How do you grip a patch of β-sheet where a few greasy side chains lie among arginines, serines and backbone groups that water already satisfies? That is the problem posed by this site on an ATP-dependent DNA helicase from an unclassified Caudoviricetes virus, possibly just one domain of the protein.

Target sequence: MNKPQRLILNLKGGDEVRLGGLTLLTVHEVGQPMLKATISAQILKGDEHCIFDHNEDNWKDLESLDSVVVGLGDRLLIGTVEILVASISKRYGEVRLSFQSYDEETAKLLKNLKESLR

Starting minibinder, 83 residues: GYEFSIFISPNLNSKIAKKLINKLTKALEKIGELDEEEVEEVIRKAKAAIEKVKKELGLEDIRYEVEEDGDYIDIFLYPKDEQ

Computed backbone of the complex, before any changes:
Amino acid sequence: MNKPQRLILNLKGGDEVRLGGLTLLTVHEVGQPMLKATISAQILKGDEHCIFDHNEDNWKDLESLDSVVVGLGDRLLIGTVEILVASISKRYGEVRLSFQSYDEETAKLLKNLKESLR
Amino acid sequence: GYEFSIFISPNLNSKIAKKLINKLTKALEKIGELDEEEVEEVIRKAKAAIEKVKKELGLEDIRYEVEEDGDYIDIFLYPKDEQ
Repeated sequence: MNKPQRLILNLKGGDEVRLGGLTLLTVHEVGQPMLKATISAQILKGDEHCIFDHNEDNWKDLESLDSVVVGLGDRLLIGTVEILVASISKRYGEVRLSFQSYDEETAKLLKNLKESLR
Repeated sequence: GYEFSIFISPNLNSKIAKKLINKLTKALEKIGELDEEEVEEVIRKAKAAIEKVKKELGLEDIRYEVEEDGDYIDIFLYPKDEQ
């Protein structure tokens, strides 16, 4: 089985990442309260702003992107980027996020960013 | 010690994914606290924990891969015959 192409980043509080010029994501706090991270985002392309509800098996709109509290296993769709919370580390004070996109332009930009970080 | 990452395939049933995340997080917590263990031993213990959780949840059809990435041990979980 082929793994999906993904960009994986470890981000600490205060870190910002510009995902190919399409979405600016900021990590604010990690591990407060209890193995959660707080993020915010600015969408430059696309209009999605939702989080996946595992209980309802459906996406729910986020009321605001100014302060989104996420935990392990949460999936978000922000702009044209799908985000998976793969780890929240109290030990390292960081959140490990996986980024991918079904939008062709966005996926290419994520791939280019991944290659530039090598 | 090592930190664990859990990558759940979106092709898994959402309720199954939630159960896996909850059970695996608890099972892996103590393994990650083991200092001075070789990575190969930590991976072996992680695989044993994953198999135990799969058995407890009746999920023998769920496949997984375990990979080291720096200070992280990444666990990928996906359904049999993922497309």

The structures, and every change in binding described here, come from computer prediction rather than bench experiments. The binder begins with its first strand along the target's A86 and S87, and a helix against the target's F52, H54 and L72. Each round makes replacements in the parent sequence, meaning the best design so far, and is judged against it.

## Round 1: E3Q

E3Q makes predicted binding far weaker. The binder's E3, in the first strand, lies against the target's S89 and Y92 and forms a salt bridge with R91. Glutamine has a similar shape but no charge, and no reliable complex emerges, which suggests that this parent depends on the ion pair.

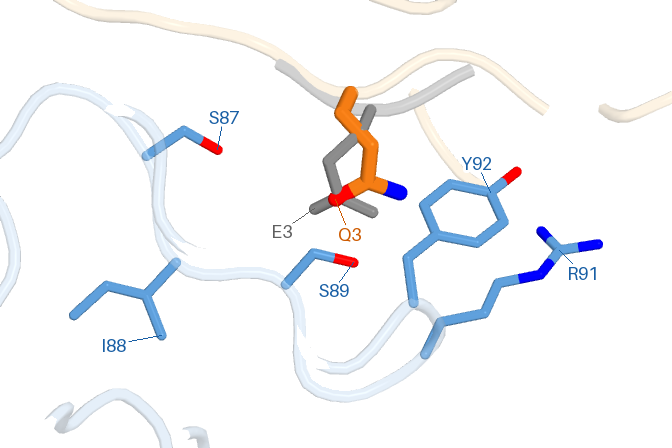
E3Q near the target's S89, R91 and Y92, with the old side chain gray, the new one orange and target residues blue. Throughout, dashed lines are the polar contacts of just the one model drawn; some don't hold up in repeat predictions, and the text doesn't count them.

## Round 2: S14T+A17S

The helix replacements S14T+A17S rank worse. Like serine, the binder's T14 touches the target's F52 and hydrogen-bonds to D57, but it loses the contacts with H54, including a backbone hydrogen bond. Position 17 has no steady target contact either way. Threonine's branch may fit poorly, or S17 may unsettle the helix; the two cannot be separated.

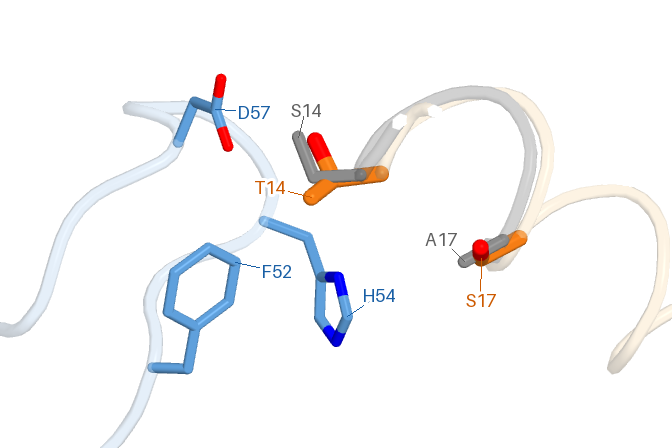
S14T+A17S with the target's F52, H54 and D57.

## Round 3: I8T

With I8T, the modelled interaction gets stronger. The binder's I8, in the first strand, only grazes the target's L84, whereas threonine makes side-chain and backbone hydrogen bonds with the target's R75. The binder's P10 also settles against R75, although S14 loses some contact. A small polar group seems to suit this spot, and I8T joins the parent sequence.

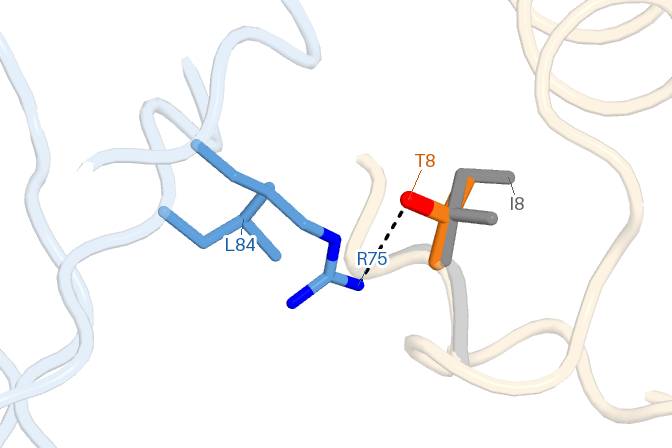
I8T beside the target's R75 and L84.

## Round 4: F4L

F4L is predicted to be tolerated, with no clear gain, so the parent stands. This first-strand position hydrogen-bonds to the target's S87 through its backbone, which leucine does just as phenylalanine did.

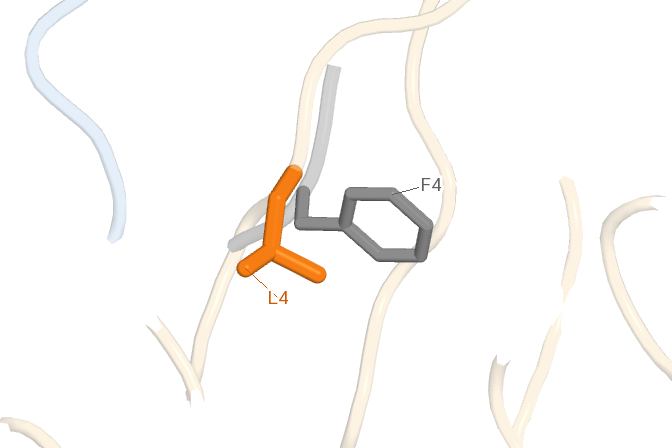
F4L, with no target residue near enough to draw.

## Round 5: I6P

I6P is predicted to be severely damaging. The binder's I6 pairs backbone to backbone with the target's A86, and with proline the model finds no convincing placement. Proline lacks an amide hydrogen and fits poorly within strands, so it probably breaks that pairing.

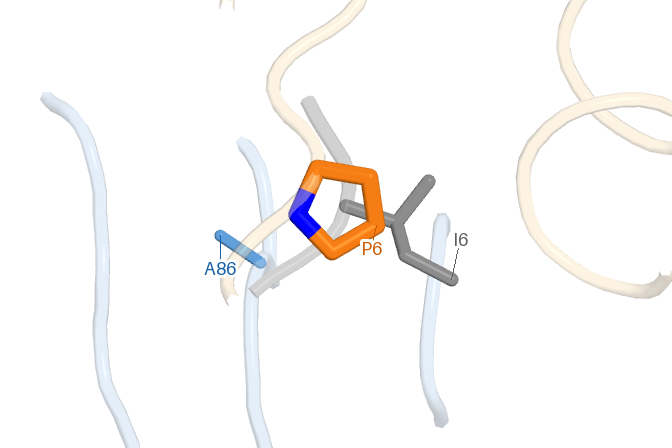
I6P opposite the target's A86.

## Round 6: D71E

Predicted binding is essentially unchanged by D71E, and it is not kept. Both acids rest against the target's Y92 from a binder loop, so extra length with the same charge appears to offer little.

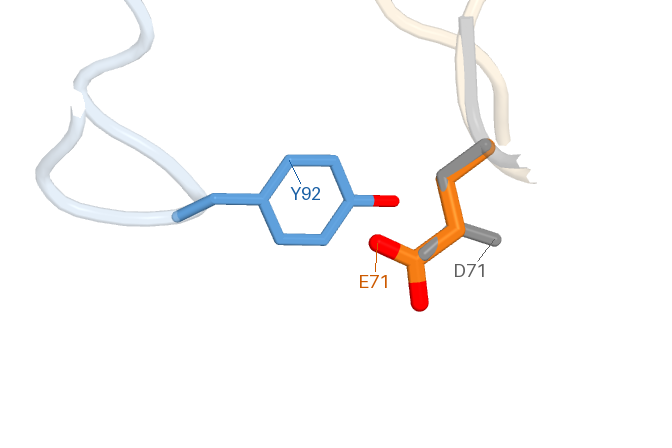
D71E next to the target's Y92.

## Round 7: I21L

I21L ranks level with the parent sequence, which stays. Either isomer gives the binder's helix a hydrophobic contact with the target's L72, apparently regardless of where the side chain branches.

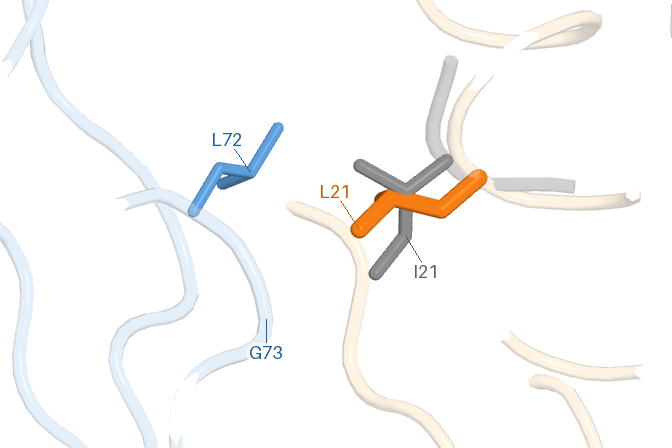
I21L facing the target's L72 and G73.

## Round 8: F7W

The modelled interaction gets much weaker with F7W. The binder's F7 reaches from the first strand into a patch formed by the target's I8, L84, A86 and S98. Tryptophan yields no dependable complex, plausibly because its double ring is too large to fit while the strands stay paired.

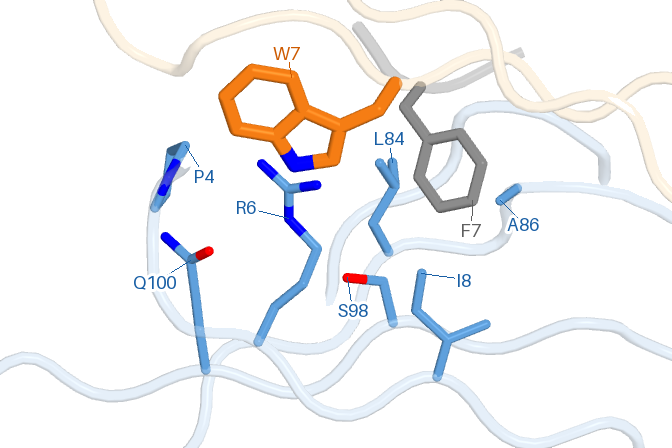
F7W among the target's I8, L84, A86 and S98.

## Round 9: E3Q

E3Q, now tried with T8 present, leaves predicted binding about the same and is not adopted. In this parent the binder's E3 has no salt bridge with the target's R91. It hydrogen-bonds to the target's S89 and lies against S89 and Y92, all of which glutamine reproduces. The contrast with round 1 suggests that the charge matters when it has a partner.

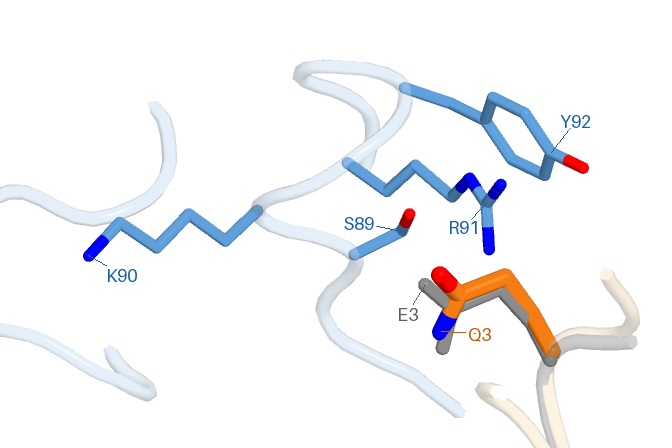
E3Q alongside the target's S89, R91 and Y92.

## Round 10: S14A+D69R

S14A+D69R ranks far worse. In the parent, the binder's S14 touches the target's E56, while D69, in the second strand, forms a salt bridge with the target's R96. The variant has no trustworthy bound structure. Repulsion between the arginines is a likely cause, but the lost serine hydroxyl could contribute.

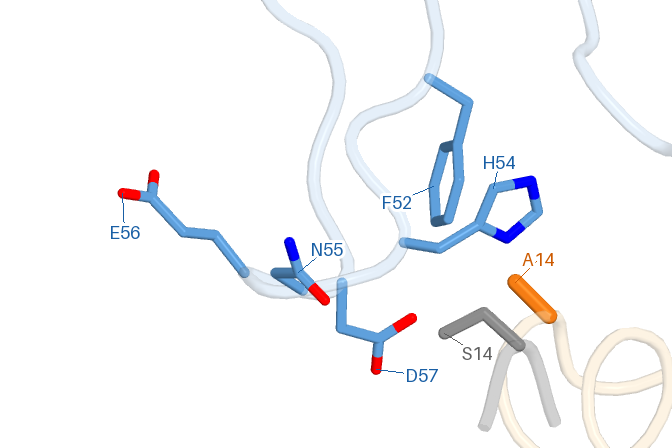
S14A near the target's F52, H54, E56 and D57.

## Round 11: T8L

Predicted binding is weaker with T8L. The hydrogen bonds to the target's R75 disappear, the binder's P10 leaves that arginine, and leucine merely brushes the target's L84. This echoes the original isoleucine and supports a preference for threonine over a larger hydrophobe.

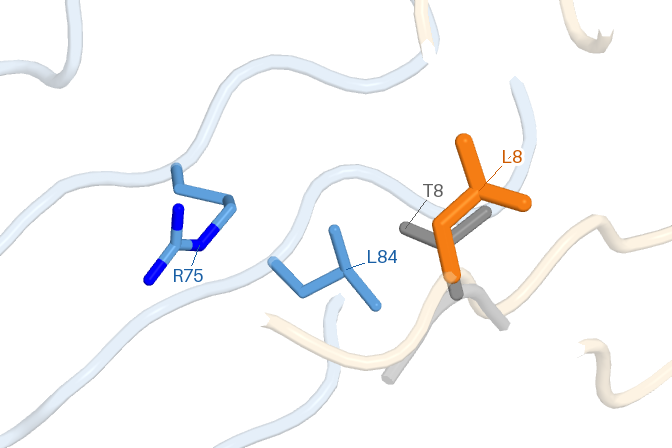
T8L with the target's R75 and L84.

## Round 12: F7I+D71R

F7I+D71R is predicted to be advantageous, and both replacements enter the parent sequence. The binder's I7 keeps phenylalanine's partners and also touches the target's R6. R71 stays against the target's Y92 and adds a salt bridge with E94. Meanwhile the binder's P10 meets the target's E82, Q100 and Y102, and T8 gives up its backbone bond to R75. A more compact hydrophobe and a complementary charge could each help, but neither is tested alone.

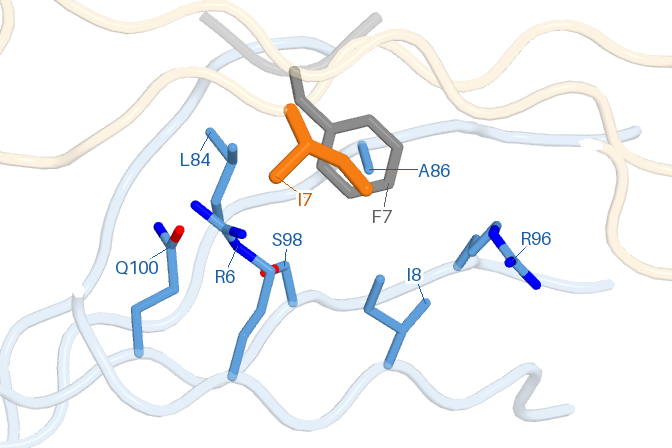
F7I amid the target's R6, I8, L84, A86 and S98.

## Round 13: F4W

F4W makes no real difference to the modelled interaction and is left behind. The backbone hydrogen bond to the target's S87 persists. As with leucine, the side chain makes no target contact, which probably explains the freedom in size.

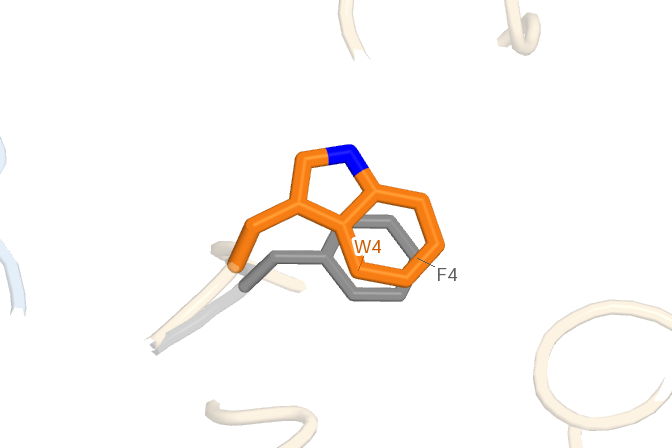
F4W, with no target residue within drawing range.

## Round 14: D81G

D81G ranks better and becomes part of the parent sequence. The binder's D81, in a loop near the C-terminus, has a backbone hydrogen bond with the target's M1, which glycine hardly touches. Elsewhere, the binder's S9 gains a hydrogen bond to the target's Y102 and E65 a salt bridge with K3, while S5 loses its bond to R96. The local contacts do not explain the gain; a more flexible loop may let other parts settle.

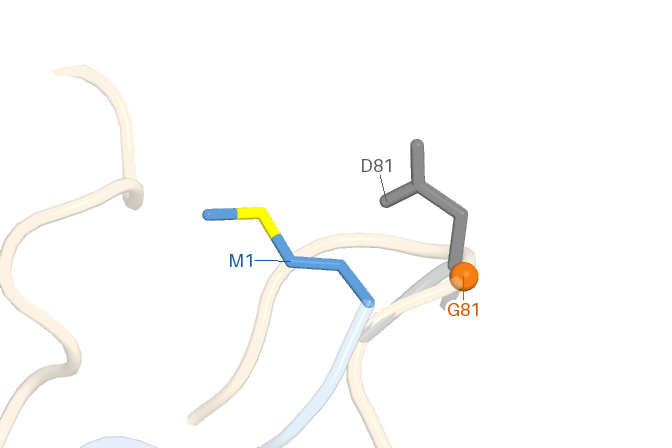
D81G by the target's M1.

## Round 15: I7Y

With I7Y, predicted binding is weaker. Tyrosine covers the same target patch and even hydrogen-bonds to the target's R96. However, the binder's T8, S9 and P10 lose contacts with the target's Q100, Y102 and P4, respectively. The larger ring may displace this stretch, in keeping with the crowding inferred for tryptophan.

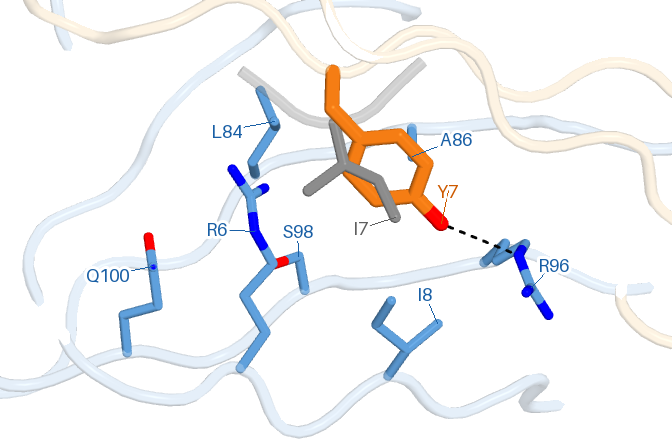
I7Y surrounded by the target's I8, L84, A86, R96 and S98.

## Round 16: S5E

S5E is predicted to be highly damaging. The binder's S5, in the first strand, only skims the target's A86, S87 and R96, yet glutamate leaves the model unable to place the binder reliably. An acid near arginine looks attractive, but space may be tight, and the binder's D69 and D74 already pair with R96.

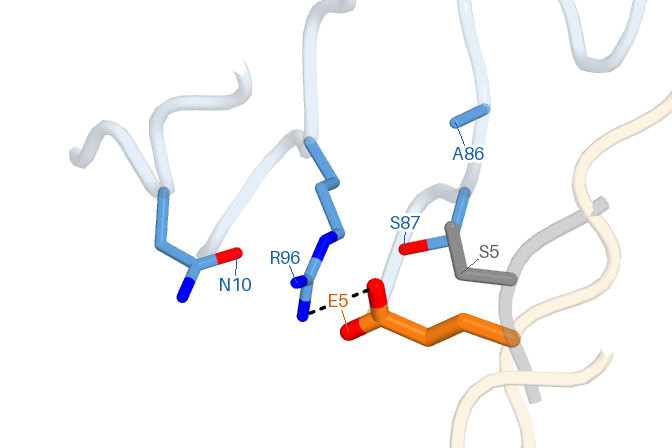
S5E close to the target's N10, A86, S87 and R96.

## Round 17: S5I+I7D

Under S5I+I7D, the modelled interaction gets far weaker, and no credible complex remains. Isoleucine adds bulk where the binder's S5 sits near the target's A86 and S87, while aspartate puts a charge where the binder's I7 meets the target's I8 and L84. Either crowding or charge burial could be responsible.

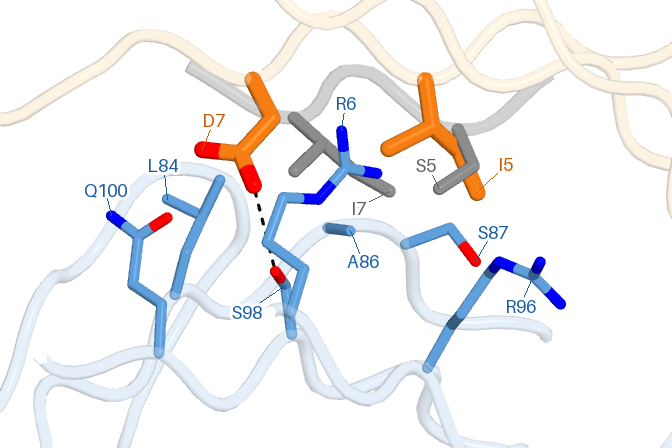
S5I+I7D with the target's L84, A86, S87, R96 and S98.

## What the predictions favor

The best design carries F7I+I8T+D71R+D81G. It ranks far better than the start, and its interface is predicted with confidence.

Final sequence: GYEFSIITSPNLNSKIAKKLINKLTKALEKIGELDEEEVEEVIRKAKAAIEKVKKELGLEDIRYEVEEDGRYIDIFLYPKGEQ

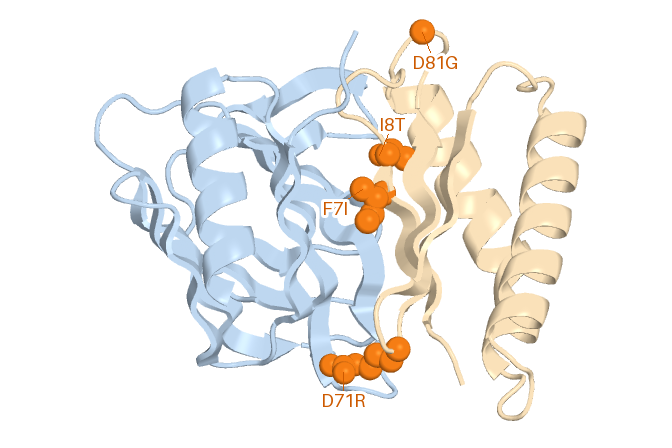
The final complex, with the target pale blue, the binder pale orange and side chains that differ from the start as orange spheres.

The predictions favor a binder strand whose backbone at positions 4 and 6 bonds to the target's S87 and A86. Along it, position 5 does best as a small serine, and position 7 as a moderately sized hydrophobe against the target's I8 and L84. Position 8 prefers threonine to isoleucine or leucine, although its final bond runs from its backbone to the target's Q100. The following binder loop meets the target's Y102, and glycine is favored at binder position 81.

Around that strand, the best model matches charges: the binder's D69 and D74 with the target's R96, E65 with K3, and R71 with E94, despite the target's K12 nearby. Binder positions 4 and 21 accept the other hydrophobes tried, and position 3 accepts glutamine in a parent where it has no salt bridge.

The predictions argue against proline at binder position 6, tryptophan or tyrosine at 7, and glutamate at 5. On the less certain evidence of paired replacements, also avoid disturbing the binder's S14, burying an acid at 7, or facing the target's R96 with another positive charge.